Designing an antibody Fv against a bacterial WYL domain protein

The target was a bacterial protein containing a WYL domain, and the sequence used may represent only one domain of it.

Target sequence: MIPKTREEAIQRLSANLCEVVFRKKTTGDVRQMECTLDPQHMPIGTFQSLGNLDRYELQSDIVPVWDTGKSAWRSFDIKTVLNFDVISE

Starting Fv: VH: EVQLVESGPSLVKPSQTLSLTCSVTGDSVTRGLWNWIRKFPGNKLEFMGYIRDDGRTFYKPSLKSRISITRDTSKNQYFLQLNSVTAEDTATYYCARYNLTLEQPVSYIAYWGQGTSVTVSS VL: DIQMTQTTSSLSASLGDGITISCRASQDIKNYLNWYQQKPDGTVKLLIYYTSNLGSGVPSRFSGSGSGTDYSLTISNLEQEDIATYFCQQTYTNTGTFGGGTKLEIK

This is the structural model for those sequences.
């Protein structure tokens, strides 16, 4: 079930490891990403660095996430999501 | 400079609760990620759990049912409680603090206490 | 959880030699690998973080390398102060698993 709002997406990501499929606005490419906002699914201490990404919270549609496959902070626009699955709690 | 000092009993009876204190100087216990780690006889190290700057905790799953980590910000201390101990809990206990880099990011234990030896025996 | 294996539990070497200590992870840990030194008196300090970055104040004769599941600590020009036990740690997961340690003796 695709979250309808940024807040719903953040709530689900904060409790789970997810797979998100979305379209990049800049290139139009479809990207598949394993990602999370749950500290349990991150390298030790990584969640504490989220504060360095606070500027993403200025955008009502932008969701910041930890990309577990790339080991990097990423973001996606909730309105471009094509699929959104929970992989692991 | 940050310094960590463990204190508590050196002997605890089986089935009792082990209680340890880490006293922190040189920084606030409200900043960073504060850990308990133990070293068993035979030199194996085990991560036990941590308390975050926001007060939330994470515990190693195998210990979750009997571990508690808390803090007292007014005394700049954090604590370990380990319930229902057995001889298997005999170890040297360390408090420790992770640093986090701003790039990437990555973490490592920058500050270790000296360790305190705890024996669980009748 | 991720298991970290240091197959060599002890090493003996001479002053001025170079040695390499190996650490293997049970799965890819994406270079989230640290090395620590525990002196005989029990004190512990950081040597290497994130595979290859020297910790503050660590002599350049220490170096780290590796990727995926296989990582190494190299110590060149061994000195008497290098008598210690060396531990690897993965930080790719929240459990921060340690290797079993490698004790270095200088003969």
């Amino acid at each position: 079930m695709i979250p309808k709002t940024r807040e719903e997406a953040i709530q689900r990501l904060s409790a789970n490891l997810c797979e998100v499929v979305f379209r990049k606005k800049t290139t139009g490419d479809v990207r598949q990403m394993e990602c999370t906002l749950d500290p349990q699914h991150m390298p030790i201490g990584t969640f504490q660095s989220l504060g360095n990404l606070d500027r993403y919270e200025l955008q009502s549609d932008i969701v910041p996430v930890w990309d577990t496959g790339k080991s990097a902070w990423r973001s996606f626009d909730i309105k471009t999501v094509l699929n959104f699955d929970v992989i692991s709690e | 400079e940050v310094q960590l000092v463990e204190s508590g009993p050196s002997l605890v009876k089986p089935s009792q609760t082990l209680s340890l204190t880490c006293s922190v100087t040189g920084d606030s216990v409200t900043r960073g990620l504060w850990n308990w780690i133990r070293k068993f006889p035979g030199n194996k190290l085990e991560f036990m759990g941590y308390i975050r700057d926001d007060g939330r905790t994470f515990y190693k799953p195998s210990l979750k049912s009997r571990i508690s980590i808390t803090r007292d910000t007014s005394k700049n201390q954090y604590f370990l409680q380990l319930n229902s101990v057995t001889a298997e809990d005999t170890a040297t206990y360390y408090c420790a603090r992770y640093n986090l880099t701003l790039e990437q990011p990555v973490s490592y234990i920058a500050y270790w206490g000296q360790g305190t030896s705890v024996t669980v025996s009748s | 959880d991720i298991q970290m294996t240091q197959t060599t539990s002890s090493l003996s070497a001479s002053l001025g030699d170079g040695i390499t200590i190996s650490c293997r992870a049970s799965q890819d840990i994406k270079n989230y690998l640290n090395w620590y030194q525990q002196k005989p008196d029990g004190t512990v300090k950081l040597l290497i973080y994130y595979t290859s970055n020297l910790g503050s104040g660590v002599p350049s004769r220490f170096s780290g390398s590796g990727s995926g599941t296989d990582y190494s600590l190299t110590i060149s020009n061994l000195e008497q102060e290098d008598i210690a036990t060396y531990f690897c740690q993965q930080t790719y997961t929240n459990t921060g698993t340690f290797g079993g340690g490698t004790k270095l003796e200088i003969k």

The site comprised a loop from Pro39 to Gly45, a helical stretch from Thr46 to Ser49, and strand and loop residues between Trp66 and Trp73. Binder residues carry H: for the heavy chain or L: for the light chain, and target residues have no prefix. Numbering is sequential along each chain and follows no antibody scheme.

All structures and binding effects here, however plausible, were computed rather than measured. Each variant was made from the best design so far, called the parent, and compared with it.

1. H:L33H changed a CDR-H1 leucine that grazed Ile44 and Gly45. H:S107Q changed a CDR-H3 serine that lay against Ile44 and hydrogen-bonded to its backbone. The predicted effect on affinity was detrimental. The variant could not be placed reliably on the target, so its contacts were unknown. Glutamine may have been too long to reproduce the serine's bond, though the histidine could also have been responsible.

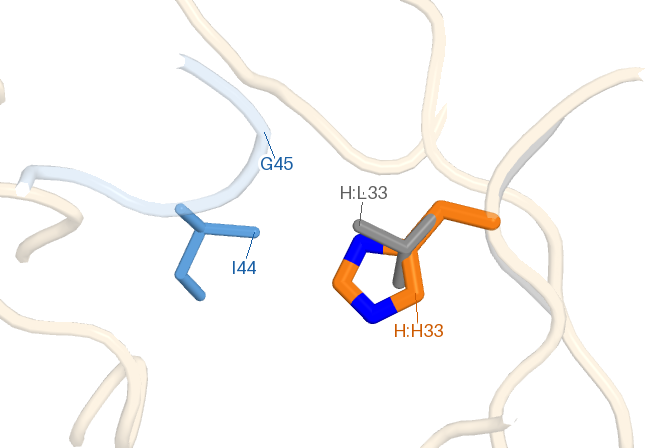
H:L33H near Ile44 and Gly45, with the variant laid onto the parent's pose; the old side chain is gray, the new one orange and the target's residues blue. Each close-up shows one of several predicted models, with close polar atoms joined by dashes; the text goes by what most predictions agree on, which may be fewer bonds.

2. L:K30R and L:Y32D both fell in CDR-L1, where the lysine brushed Thr68, Gly69 and Ser71 and the tyrosine rested on Pro43 and Ser71. Under this variant, interaction with the target was predicted to be disfavoured. No dependable binding geometry emerged. Aromatic rings stack well on proline, so trading the ring for a small charged group was the likelier cost.

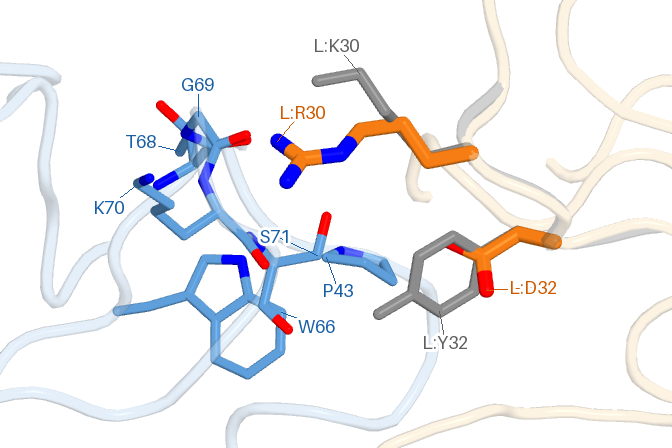
L:Y32D and L:K30R, laid onto the parent's pose, with Pro43, Trp66 and Thr68 through Ser71.

3. H:D53N removed a CDR-H2 charge that hydrogen-bonded to Gln48, while L:N94Q lengthened a CDR-L3 side chain in faint contact with Pro39, Gln40, Met42 and Ile44. After these replacements, the binder was expected to hold the target more tightly than the parent did. H:Asn53 only grazed Gln48, but L:Gln94 hydrogen-bonded to the backbone of Pro39, Met42 and Pro43 and packed against Pro39 and Gln40. The extra methylene probably brought its amide within reach of the loop, although neither replacement was tried alone. Both were carried forward.

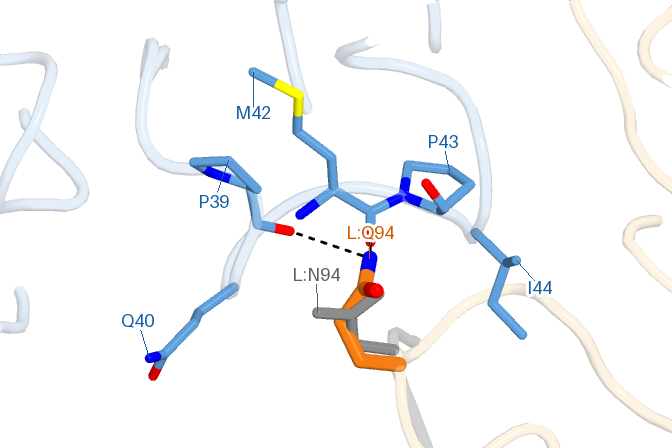
L:N94Q with Pro39, Gln40, Met42, Pro43 and Ile44.

4. H:Y98H, H:S107D and L:T93I all lay around Ile44. The CDR-H3 tyrosine packed against it, the serine bonded to its backbone, and the CDR-L3 threonine lightly touched it and Met42. When this variant was modelled, the complex was strongly destabilized, and its arrangement was uncertain. Histidine offers less nonpolar surface than tyrosine, and aspartate is costly to bury, so either could have suited this greasy spot poorly.

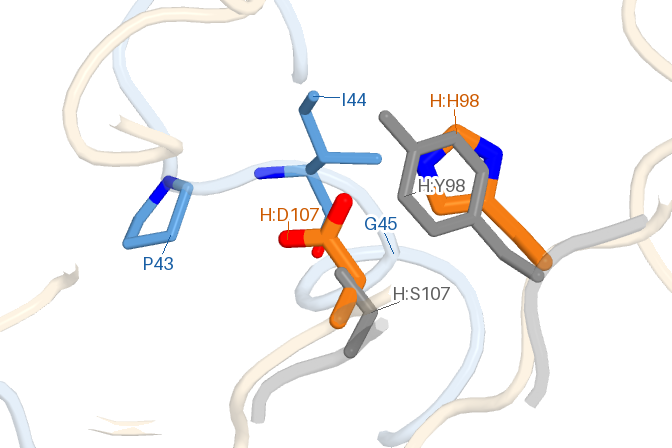
H:S107D and H:Y98H, laid onto the parent's pose, with Pro43, Ile44 and Gly45.

5. H:N53Q extended the asparagine at the edge of Gln48, and L:G96S added a side chain to a CDR-L3 glycine that just reached Ile44. Predicted binding went down sharply. Without a trustworthy pose the cause stayed open, but serine may have crowded Ile44 or disturbed a loop shape that needed glycine.

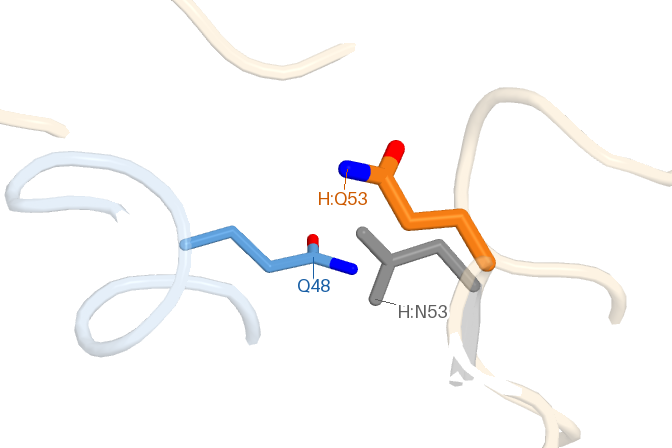
H:N53Q beside Gln48.

6. H:R52A truncated a CDR-H2 arginine that lay on Phe47, and H:L102K changed a CDR-H3 leucine with no lasting target contact. In the model, this variant engaged the target far more strongly than the parent did. H:Ala52 packed against Gln48, while the lysine remained free. H:Arg56 now met Phe47, H:Leu33 met Gly45 and H:Ser107 regained packing on Ile44, although L:Gln94 lost its packing on Pro39. Removing a bulky charged group may have let the heavy chain settle against the helix, but the lysine's share was unknown. This variant became the parent.

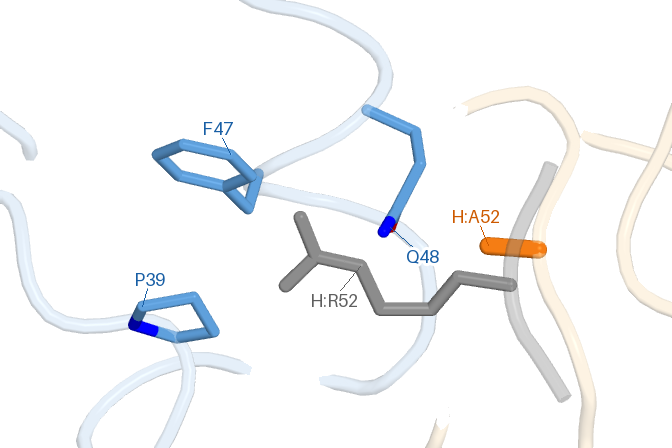
H:R52A with Pro39, Phe47 and Gln48.

7. H:Y98I replaced the ring on Ile44, and H:Q104R replaced a CDR-H3 glutamine then hydrogen-bonded to the Ser71 backbone. The computed effect on affinity was severely detrimental. The isoleucine still met Ile44, but the arginine found no stable partner. H:Phe47 and H:Tyr50 picked up contacts with Ile44, and H:Tyr50 bonded to the Gly45 backbone, while H:Leu33, H:Ala52 and H:Leu100 lost packing on Gly45, Gln48 and Ser49, respectively. This suggested a shifted interface, in which hydrophobicity alone could not substitute for the ring's shape. The lost Ser71 bond may also have counted.

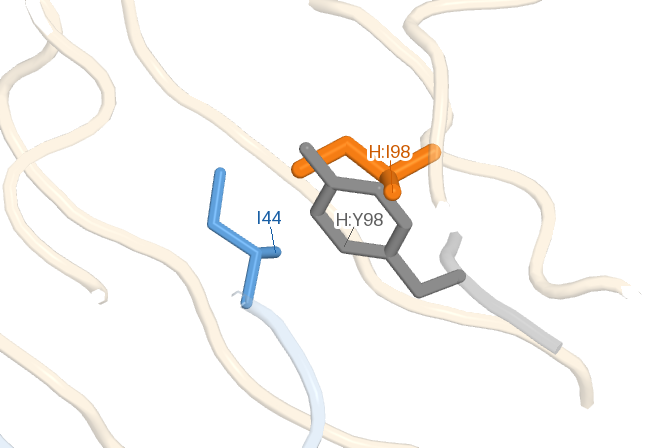
H:Y98I beside Ile44.

8. H:N53K put a positive charge where asparagine skimmed Gln48, and H:L100F enlarged a CDR-H3 leucine seated on Gly45 and Ser49. Interaction with the target was predicted to be heavily disfavoured. The lysine also only skimmed Gln48, and the phenylalanine kept Ser49 but not Gly45. H:Leu33 lost Gly45 too, the H:Gln104 bond to Ser71 disappeared, and L:Gln94 exchanged packing on Ile44 for Pro39. A rigid ring may have fitted the start of the helix less closely than leucine.

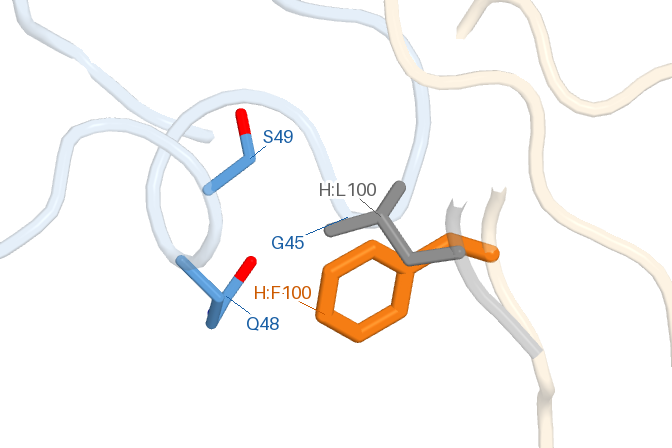
H:L100F with Gly45, Gln48 and Ser49.

9. H:R31S in CDR-H1 and H:T101I in CDR-H3 changed residues without persistent contacts, while H:R56I changed the CDR-H2 arginine on Phe47. Afterwards, the modelled binder held the target more tightly than the parent did. H:Ile56 kept the Phe47 contact, and the other new residues stayed clear of the target. H:Lys102 gained packing on Ser49 and H:Pro105 on Thr46, while H:Gln104 lost its Ser71 bond and H:Ser107 its packing on Ile44. A compact hydrophobe plausibly suited Phe47 better than a flexible cation, though indirect effects of the other replacements remained possible. All three were carried forward.

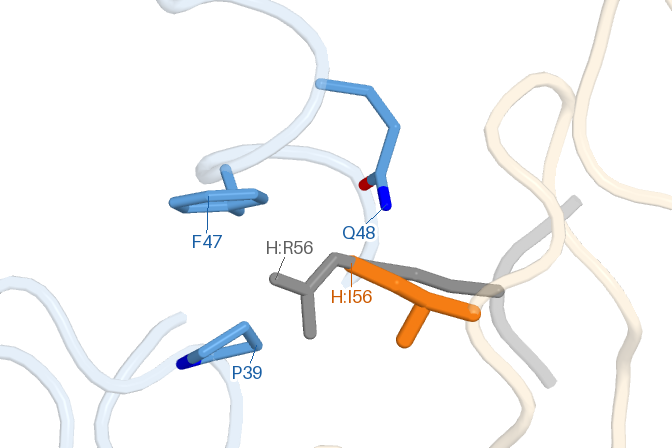
H:R56I with Pro39, Phe47 and Gln48.

10. H:D54R reversed a CDR-H2 charge on the fringe of Phe47 and Gln48. L:Y92S shrank a CDR-L3 tyrosine that lightly touched Met42, Pro43 and Thr68. When these were modelled, the complex was destabilized. The arginine made no consistent contact, and the serine brushed only Met42 and Pro43. L:Lys30 gained a bond to the Thr68 backbone, but H:Leu33 lost the packing it now had on Gln48. Both original residues may have supported their loops more than their slight contacts implied.

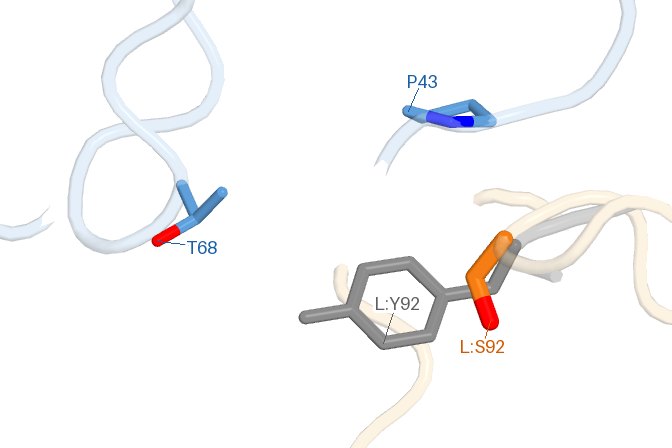
L:Y92S with Pro43 and Thr68.

11. H:S31R and H:Q104R placed arginines at positions with no steady contact in this parent, and L:Y92F removed the hydroxyl from the tyrosine near Met42, Pro43 and Thr68. Predicted binding stayed about the same, and the parent was retained. Neither arginine engaged the target, and the phenylalanine still grazed Met42 and Pro43. Unless opposing effects cancelled, the hydroxyl was dispensable and both heavy-chain positions were tolerant. That cast more suspicion on H:Y98I in variant 7, although H:Gln104 had still been bonded in that earlier parent.

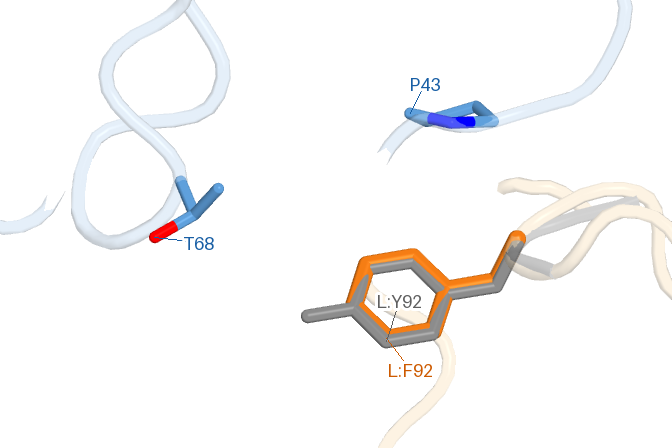
L:Y92F with Pro43 and Thr68.

12. H:D54E lengthened the aspartate near Phe47 and Gln48. L:T91F replaced a CDR-L3 threonine that packed against Ile44 and shared a backbone-to-backbone hydrogen bond with it. This variant was computed to engage the target far less strongly than the parent did, and no convincing pose was found. A bulky ring could have forced the backbones apart, though a cost from the glutamate could not be excluded.

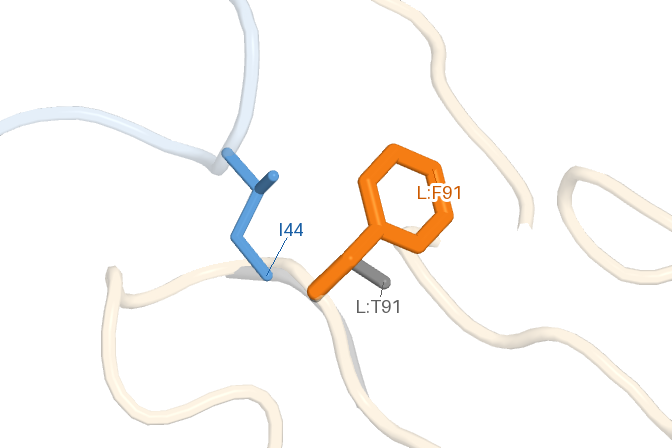
L:T91F beside Ile44.

13. L:T91S removed a methyl group from that same threonine, and L:G96L enlarged the glycine bordering Ile44. The expected effect on affinity was strongly detrimental. The binding geometry was unresolved. Serine could in principle keep the backbone bond but offered less packing surface. As in variant 5, a side chain at L:96 may have had no room.

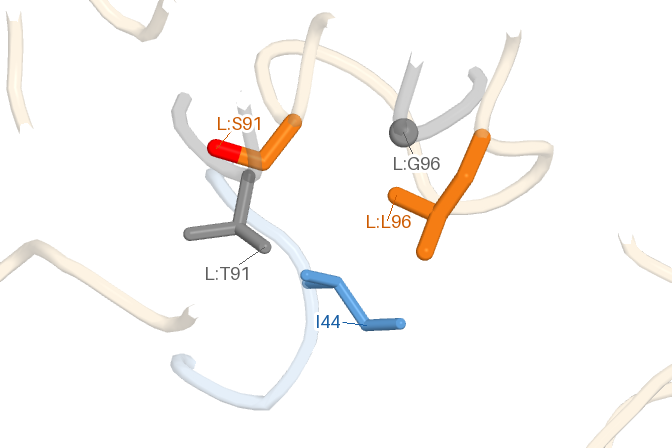
L:T91S and L:G96L beside Ile44.

14. H:L33I altered the branching of the leucine on Gln48, L:Y32R replaced the ring on Pro43, and L:T91S trimmed the threonine paired with Ile44. Under this variant, interaction was predicted to be greatly disfavoured. No reliable placement was obtained. Each replacement disturbed a packing residue, so their costs could not be separated, although the result agreed with variant 2 in suggesting a preference for tyrosine over a charged side chain at Pro43.

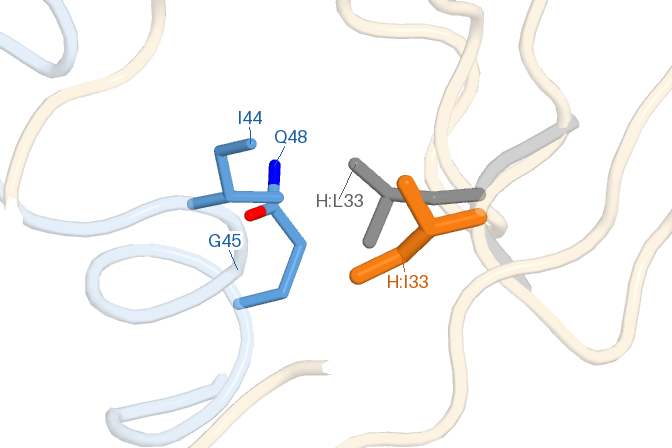
H:L33I with Ile44, Gly45 and Gln48.

15. H:D54A removed the carboxylate near Phe47 and Gln48, and L:Y92V replaced the ring near Met42, Pro43 and Thr68. After these replacements, the binder was predicted to hold the target much more loosely than the parent did. The alanine had no regular contact, the valine brushed Met42 and Pro43, and L:Lys30 again bonded to the Thr68 backbone. Such small contact changes did not explain so large a loss.

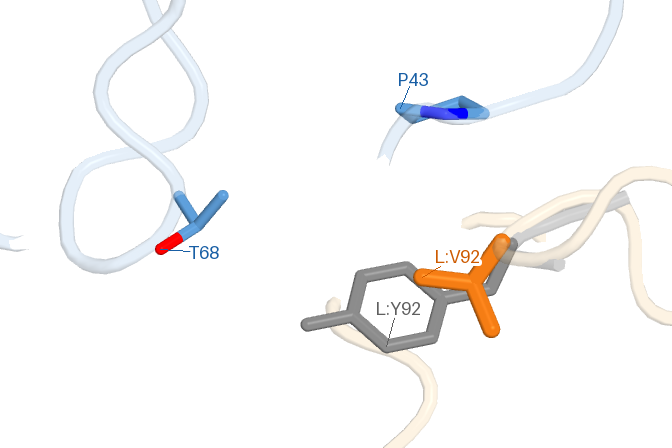
L:Y92V with Pro43 and Thr68.

16. H:D54S and L:Y92F revisited those same peripheral positions, while H:P105G replaced a CDR-H3 proline nestled against Thr46, Ser49 and Trp66. In the model, the complex was greatly destabilized. The serine lacked steady contacts, the phenylalanine grazed Met42 and Pro43, and the glycine only skimmed Pro43, Ile44, Thr46 and Trp66. H:Leu100 lost its packing on Gln48 and Ser49, and L:Gln94 its packing on Ile44. Since L:Y92F had appeared tolerable in variant 11, losing proline's surface and rigidity was a likely cause, possibly compounded by losing H:Asp54.

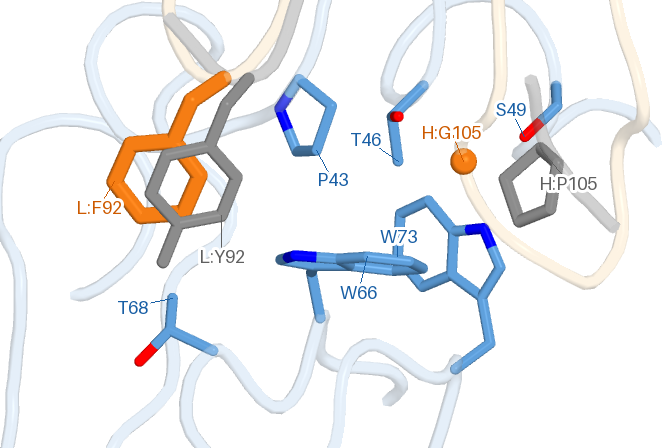
H:P105G and L:Y92F with Pro43, Thr46, Ser49, Trp66, Thr68 and Trp73.

The best design overall was variant 9, carrying H:R31S, H:R52A, H:D53N, H:R56I, H:T101I, H:L102K and L:N94Q. It was predicted to bind far better than the start, and its interface was modelled with confidence.

Final Fv: VH: EVQLVESGPSLVKPSQTLSLTCSVTGDSVTSGLWNWIRKFPGNKLEFMGYIANDGITFYKPSLKSRISITRDTSKNQYFLQLNSVTAEDTATYYCARYNLIKEQPVSYIAYWGQGTSVTVSS VL: DIQMTQTTSSLSASLGDGITISCRASQDIKNYLNWYQQKPDGTVKLLIYYTSNLGSGVPSRFSGSGSGTDYSLTISNLEQEDIATYFCQQTYTQTGTFGGGTKLEIK

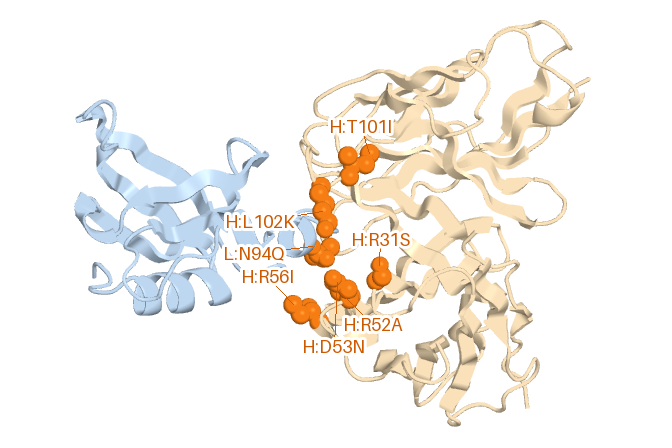
The whole final complex, with the target pale blue, the binder pale orange and side chains that differ from the start as orange spheres.

The predictions favoured a binder built around target Ile44, with an aromatic H:Tyr98 against its side chain and small polar residues, H:Ser107 and L:Thr91, bonded to its backbone. Along the same loop, they favoured the long amide of L:Gln94 for the Pro39, Met42 and Pro43 backbone, and the ring of L:Tyr32 on Pro43. The helix was best met by compact nonpolar side chains: H:Ile56 on Phe47, H:Ala52 and H:Leu33 on Gln48, H:Leu100 across Gly45, Gln48 and Ser49, and H:Pro105 between the helix and Trp66. H:Lys102 added packing on Ser49.

Because replacements always came in groups, these preferences remained inferences. The predictions argued against added bulk or charge around Ile44, any side chain on L:Gly96, a ring at H:100 and loss of H:Pro105. They also favoured keeping H:Asp54 and an aromatic residue at L:92, despite the faint contacts of both.